The starting design is a helical minibinder of 90 residues, set against an OB domain-containing protein from Candidatus Lokiarchaeota.

Target sequence: MSNHYAKQRIVKEITNDDERIQVTGYIKNRIDNENIMLDDKTGEVKVKLIKIDDFNFKENDLINVIGDLELQSNGEKVINADIIQDMNKLNFEYYQKLYKLKKEFDK

Starting design: MSKKLTKEELRQLILIEMADILANFGVITEKTYIKLLKAIVEGDDKAQKKLMKKLKKLFKKFKKKSKKGKKYGVDYVYKIVNKLVELVEE

Computed backbone of the complex, before any changes:
């Protein structure tokens, strides 16, 4: 089922086993009308926008990308986004540090 | 000189973690989580205080329903966020 809760990830920890994920990061650049590169300071990931009706974000906007992980034929991991959220009012540094701390705290 | 979390930034982090836990354990749906995240990030002080009350009520229900609600409750959220504050303010 494709509608289960999206698991929070940082780019460097995305695995082939991930299904529905969310990644928060900065738009590094627009690749074309249907693709962006997202940089969350741990890595870069391509995001498909084909399901997004109105993409009104620009380079360096902070966004949360929710969607399904796709493995491309070249082995590249791509997020097929169906939800984009404006996160520009988020304190990203602390948000990401909290994510990393949660991982250690639950051990 | 050293960057401190403002009260609003701290509350934002607490609310986000609360929403994540509730969604992860099925107390709220993904649709509800998405709406909450938007409200938390975009909300002013008044809106965030209202959301805090709302999410605390959901945590009371979560606590009654399961061992997971007793372990991953409001006290757990504050413990993690307080640990983050310690690490940042060193």
């Amino acid at each position: 089922m494709s509608n289960h809760y999206a698991k929070q990830r940082i780019v460097k920890e995305i695995t082939n086993d991930d299904e529905r994920i969310q990644v928060t990061g900065y738009i590094k650049n627009r690749i074309d009308n249907e693709n962006i590169m997202l940089d969350d300071k741990t890595g870069e990931v391509k995001v498909k926008l084909i399901k997004i009706d109105d993409f009104n974000f620009k380079e360096n906007d902070l966004i949360n990308v929710i969607g399904d992980l796709e493995l491309q034929s070249n082995g590249e991991k791509v997020i097929n986004a169906d939800i984009i959220q404006d996160m520009n009012k988020l304190n990203f540094e602390y948000y990401q540090k909290l994510y990393k701390l949660k991982k250690e705290f639950d051990k | 000189m050293s960057k401190k979390l403002t009260k609003e930034e701290l509350r934002q982090l607490i609310l986000i973690e609360m929403a994540d836990i509730l969604a992860n354990f099925g107390v709220i749906t993904e649709k509800t989580y998405i709406k909450l995240l938007k409200a938390i990030v975009e909300g002013d002080d008044k809106a965030q205080k209202k959301l805090m009350k709302k999410l605390k009520k959901l945590f009371k229900k979560f606590k009654k329903k399961s061992k997971k609600g007793k372990k991953y409750g409001v006290d757990y959220v504050y413990k993690i966020v307080n640990k983050l504050v310690e690490l940042v303010e060193e």

Binder helices 1 and 5 flank the target's C-terminal helix, meeting its Y94, Y95, L98, L101, K102 and F105. The far end of helix 1 reaches target Y5 in the N-terminal loop. Helix 2 crosses the target's strands at R20, Q22, I66, I83 and Q85, then continues to the loop holding M87 and L90. None of these binders has been made or tested, so every structure and binding effect is a prediction.

## Round 1: E9Y

Binder E9, in helix 1, hydrogen-bonds to target N91. The E9Y variant is predicted to bind about as well as the starting design. Tyrosine rests against N91 without the hydrogen bond, suggesting that this bond is replaceable. The start remains the working design.

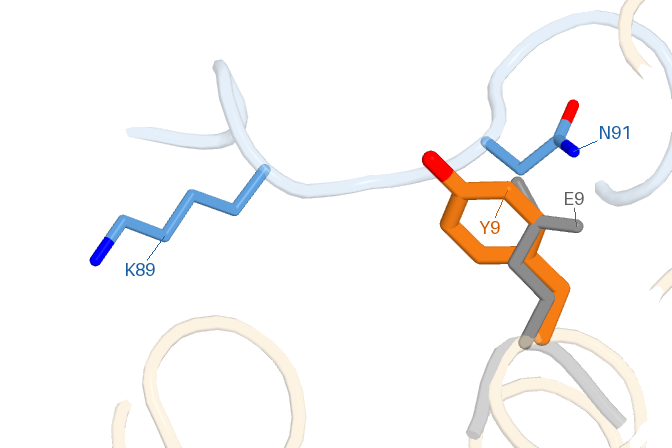
E9Y beside target K89 and N91, with the old side chain gray, the new one orange and target residues blue. These views use one predicted model apiece and draw its polar contacts as dashes; the text goes by what most predictions agree on, which may be fewer bonds.

## Round 2: Q12H

Binder Q12, in helix 1, hydrogen-bonds to the backbone of target K89 and N91 and lies against L90. With Q12H, the computed verdict is little change. Histidine only grazes K89 and L90, and binder V41 loses both, while binder E30 and L37 pick up target Y5 and Q85. These shifts may offset one another. Q12 stays.

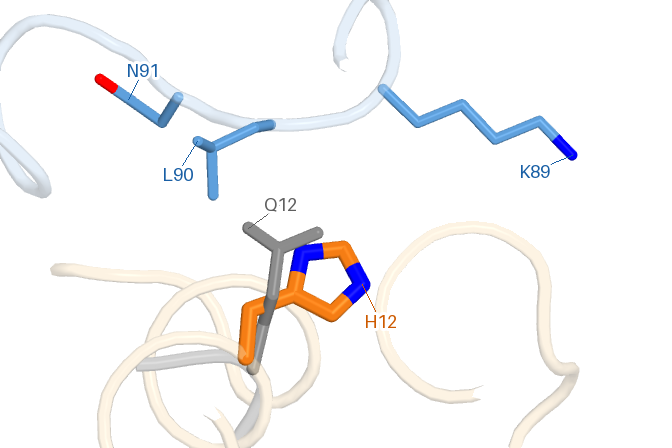
Q12H near target K89, L90 and N91.

## Round 3: I80R

Binder I80, in helix 5, sits against target L101, K102 and F105. After I80R, predicted binding stays about level. Arginine keeps K102 and F105, gives up L101 and forms a salt bridge with target D106, plausibly trading nonpolar contact for a charge pair of similar worth. The mutation is not kept.

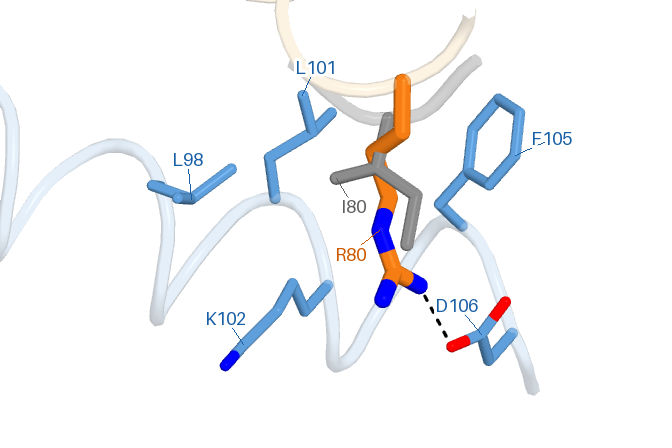
I80R with target L98, L101, K102, F105 and D106.

## Round 4: L5M

Binder L5, in the N-terminal loop, leans on target Y94. L5M is expected to leave the binder better able to bind. Methionine holds the same contact, and binder E9 now touches Y94 too. The flexible, sulfur-bearing chain may fit the aromatic ring better than branched leucine does. L5M enters the working design.

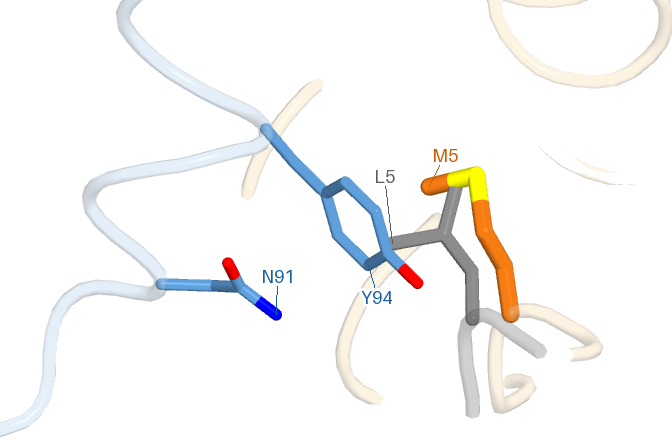
L5M beside target N91 and Y94.

## Round 5: A23V, Y72G and L84E

Binder A23 in helix 1 touches target Y5, Y72 in a loop brushes D106, and L84 in helix 5 nestles against Y94, K97 and L98. With A23V, Y72G and L84E together, the predicted verdict is severe impairment. No reliable bound arrangement emerges, so new contacts cannot be read. A charge in L84's largely nonpolar site could be costly, as could a loop loosened by glycine, but neither is isolated. All three are dropped.

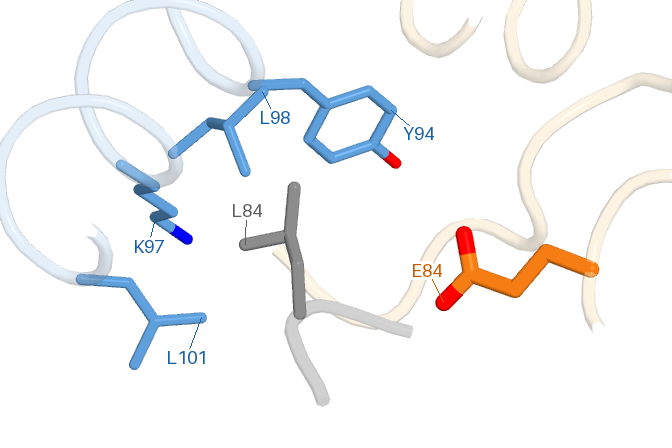
L84E, with the variant laid onto the earlier design's pose, near target Y94, K97, L98 and L101.

## Round 6: I34V

Binder I34, in helix 2, touches target I66, I83 and Q85, and its backbone hydrogen-bonds to Q85. Following I34V, modelled binding is essentially unchanged. The shorter valine loses I66 but keeps the rest, so reaching I66 appears optional. I34 stays.

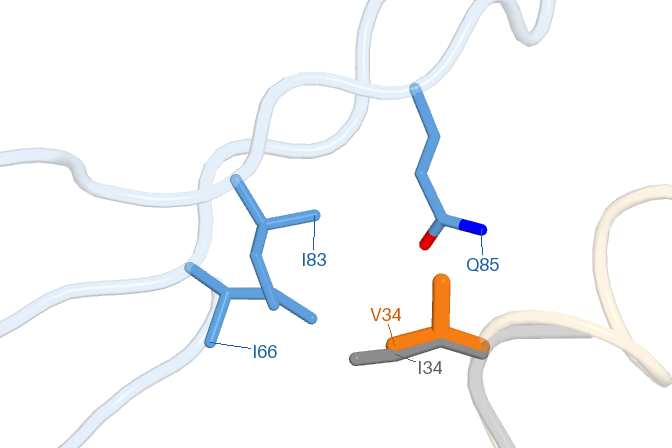
I34V against target I66, I83 and Q85.

## Round 7: K3L, Q12F and L13F

Binder K3, in the N-terminal loop, skims target Y94. In helix 1, Q12 bonds to the backbone of target K89 and N91, and L13 touches Y94 and L98. The K3L, Q12F and L13F variant is predicted to bind about as well as the working design.

L3 has no lasting target contact, and F12 keeps L90 without the hydrogen bonds. F13 spreads over L90, Y94, Y95 and L98, while binder I16 loses Y95. The added bulk seems to redistribute contact more than improve it, and none of the three is kept.

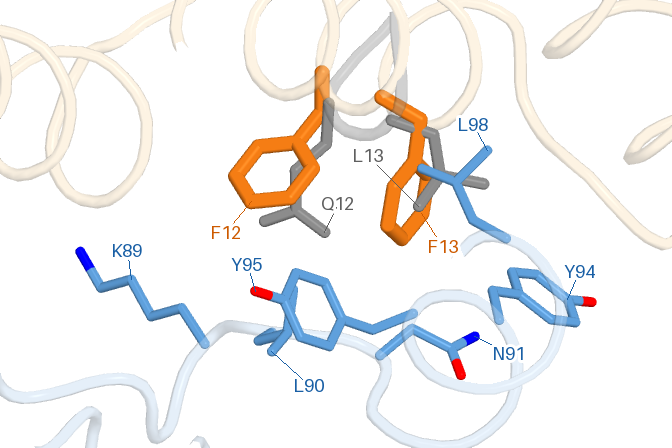
L13F and Q12F among target K89, L90, N91, Y94, Y95 and L98.

## Round 8: K38N

Binder K38, in helix 2, makes only glancing contact with target Q85. If K38N is introduced, little change in binding is expected. Asparagine hydrogen-bonds to Q85 and binder E42 gains a salt bridge with target K89, but binder I34 no longer rests against Q85. The new polar pairs may do little more than replace bonds to water. K38 stays.

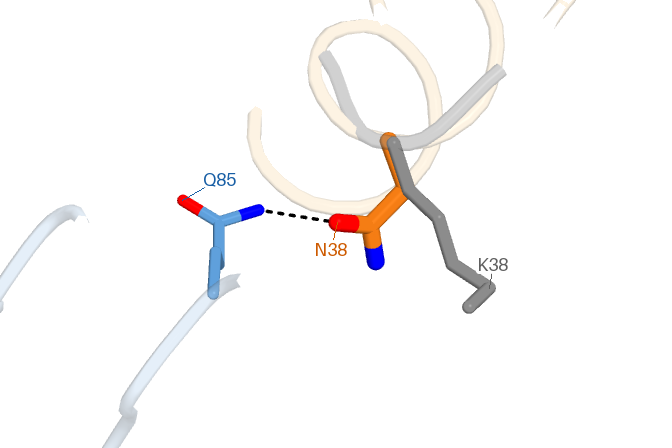
K38N beside target Q85.

## Round 9: Y72V

Binder Y72, in a loop, only brushes target D106. With Y72V, predicted binding deteriorates. Valine makes no stable target contact, and other binder residues gain some, so the contacts do not explain the decline. Tyrosine may support the binder's own structure, which would also fit the result with Y72G in round 5. Y72 is retained.

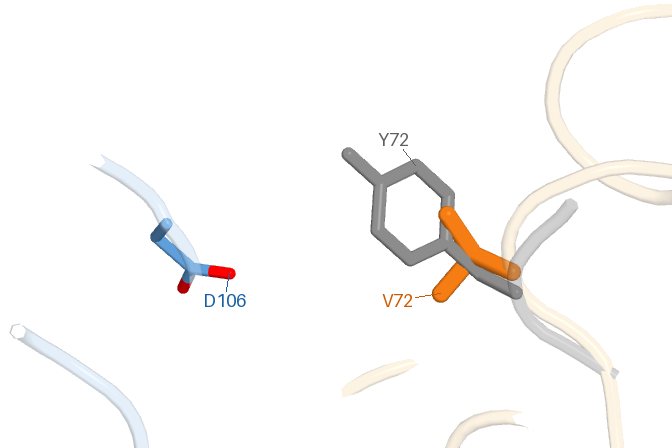
Y72V near target D106.

## Round 10: V88N

Binder V88, in helix 5, rests on target Y94. V88N is computed to leave the binder about as able to bind. Asparagine touches the same ring, suggesting that this edge position need not be hydrophobic. The working design keeps V88.

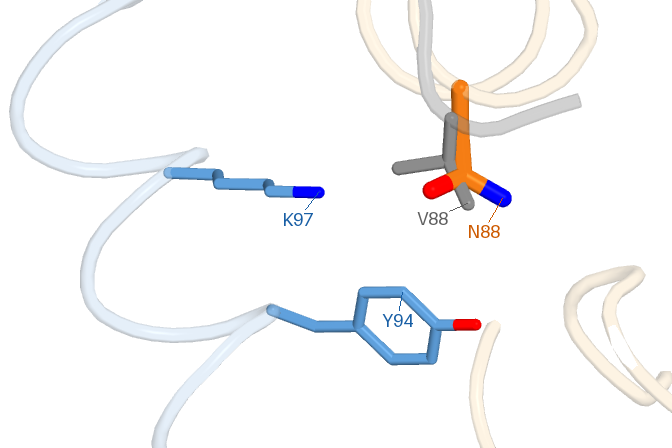
V88N near target Y94 and K97.

## Round 11: D20N, A23R and V88A

In helix 1, binder D20 hydrogen-bonds to target Y5 and forms a salt bridge with K102, while A23 touches Y5. Binder V88 meets target Y94. For D20N, A23R and V88A together, the predicted verdict is no clear change.

N20 loses both polar links and just grazes target Q8 and K102. R23 keeps Y5 and adds a hydrogen bond to Q22, and A88 still reaches Y94. Gains may balance losses, or the lost links may be worth little. The set is not kept.

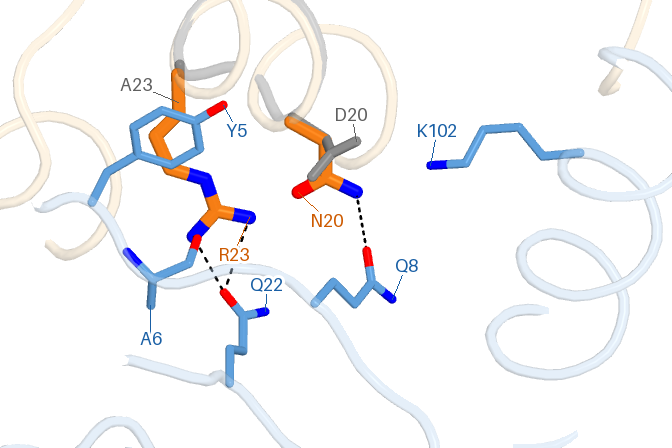
D20N and A23R among target Y5, A6, Q8, Q22 and K102.

## Round 12: L84F

Binder L84, in helix 5, fits against target Y94, K97 and L98. Under L84F, modelled binding weakens. Phenylalanine keeps those partners and adds L101, so lost contact is not the explanation. A rigid ring may crowd a site that suits leucine. L84 stays.

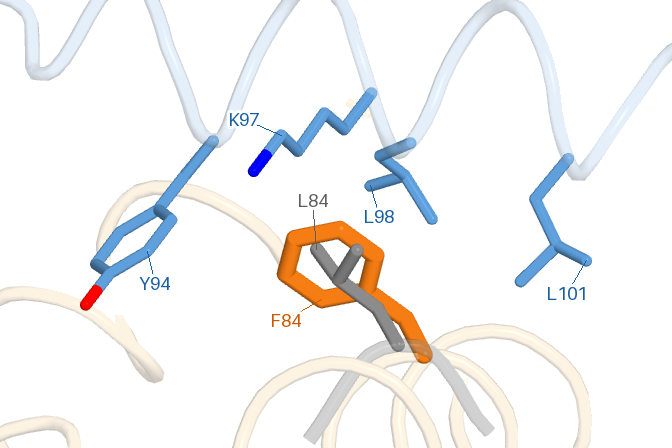
L84F against target Y94, K97, L98 and L101.

## Round 13: D20L

Binder D20 still links helix 1 to target Y5 and K102 through its hydrogen bond and salt bridge. The D20L variant is predicted to bind better than the working design. Leucine gives up both links and settles against target Q8, while binder V81 gains L98.

Holding a carboxylate here may cost as much in lost hydration as its bonds repay. Since the set containing D20N brought no predicted gain, leucine's nonpolar surface and preference for helices may matter beyond removal of the charge. D20L is carried forward.

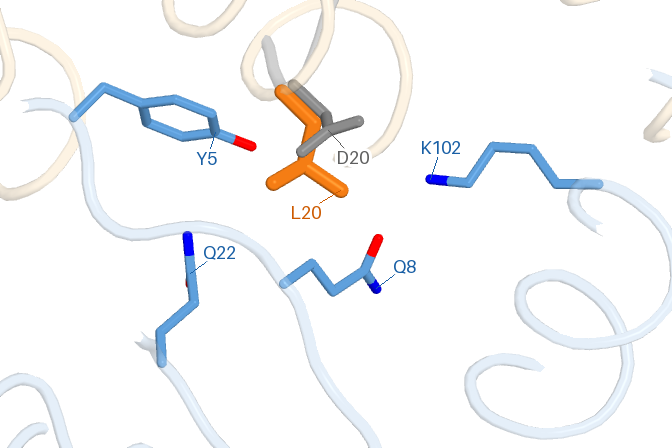
D20L among target Y5, Q8, Q22 and K102.

## Round 14: E9L, Y76E and V88A

Binder E9 hydrogen-bonds to target N91 and, like V88, touches Y94. Binder Y76, in helix 5, lies against target F105 and D106 and hydrogen-bonds to the latter. If E9L, Y76E and V88A are introduced, the expected verdict is impairment.

L9 touches N91 and Y94, and A88 keeps Y94, but E76 has no persistent contact and binder K79 loses F105. Y76E is the likeliest cause, since it removes a ring and brings negative charge toward D106, and positions 9 and 88 tolerated earlier changes. It is not tested alone, however. All three are dropped.

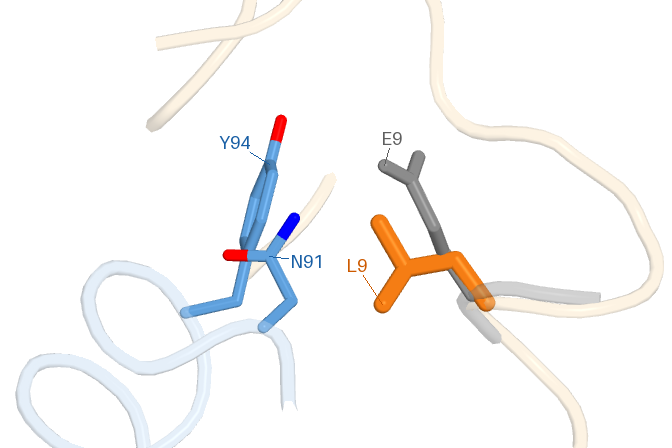
E9L beside target N91 and Y94.

## Round 15: N24K, K79M and I80L

Binder N24, in helix 1, touches target Y5 and has a backbone hydrogen bond with N3. In helix 5, K79 touches target F105, and I80 meets L98, K102 and F105. With N24K, K79M and I80L, predicted binding improves.

K24 keeps Y5, M79 keeps F105, and L80 retains only K102, so the contacts alone do not account for the gain. Methionine may give F105 a better nonpolar partner, and lysine and leucine favor helices more than the residues they replace. No single mutation can be credited, and all three join the working design.

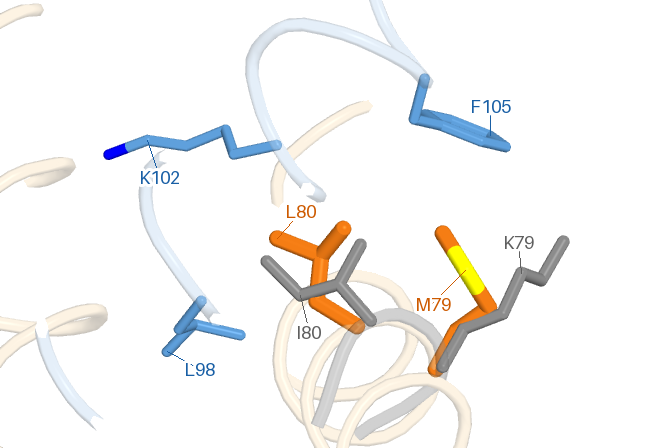
I80L and K79M near target L98, K102 and F105.

## Round 16: L37M

Binder L37, in helix 2, sits against target M87. L37M is expected to leave binding about where it was. Methionine only skims Q85 and M87, binder I34 loses I66, and binder E30 comes near the like charge of target D82. This patch appears to tolerate a looser fit. L37 stays.

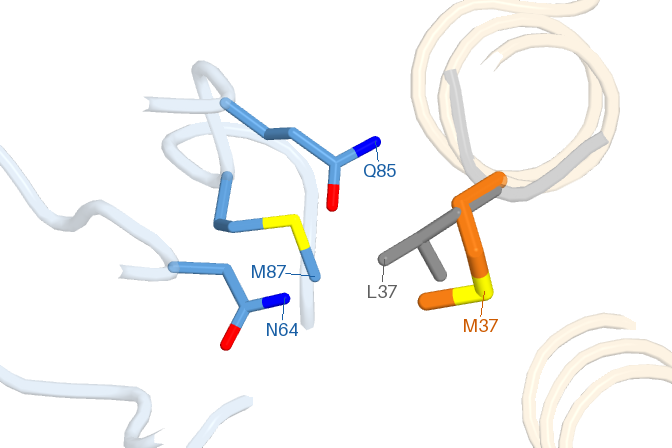
L37M near target N64, Q85 and M87.

## What this target wants

The best design overall carries L5M, D20L, N24K, K79M and I80L. It is predicted to bind far better than the start, and its interface is modelled with confidence.

Final design: MSKKMTKEELRQLILIEMALILAKFGVITEKTYIKLLKAIVEGDDKAQKKLMKKLKKLFKKFKKKSKKGKKYGVDYVYMLVNKLVELVEE

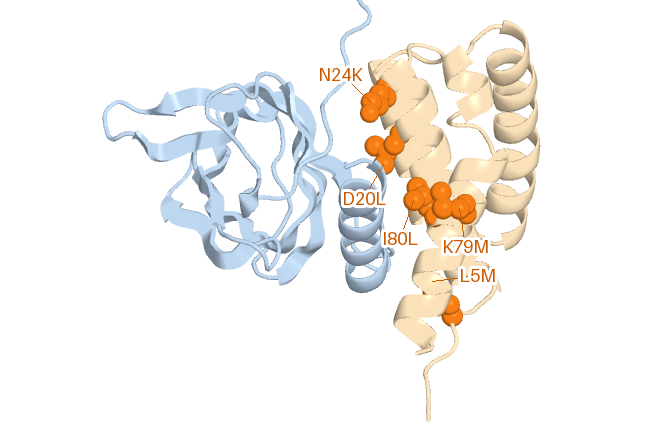
The whole final complex, with the target pale blue, the binder pale orange and side chains that differ from the start as orange spheres.

The predictions favor well-fitted nonpolar side chains along the target's C-terminal helix: binder M5 on Y94, L13 and I16 by Y95, and L84 among Y94, K97, L98 and L101. At that helix's far end they favor keeping binder Y76 against F105 and D106. They also favor leucine over aspartate at binder position 20, beside target Q8, and support K24, M79 and L80 as a set.

Binder E17 and E30 keep salt bridges to target K102 and R20, and Y33 keeps its hydrogen bond to Q22, though none is varied. Binder positions 9, 12, 34, 37, 38 and 88 tolerate the single substitutions tried, and the added polar bonds at 38 and 80 bring no predicted gain.

The predictions argue against phenylalanine at binder position 84 and against shrinking Y72, despite its faint target contact. Less certainly, because the evidence comes from combined mutations, they discourage acidic side chains at 76 and 84.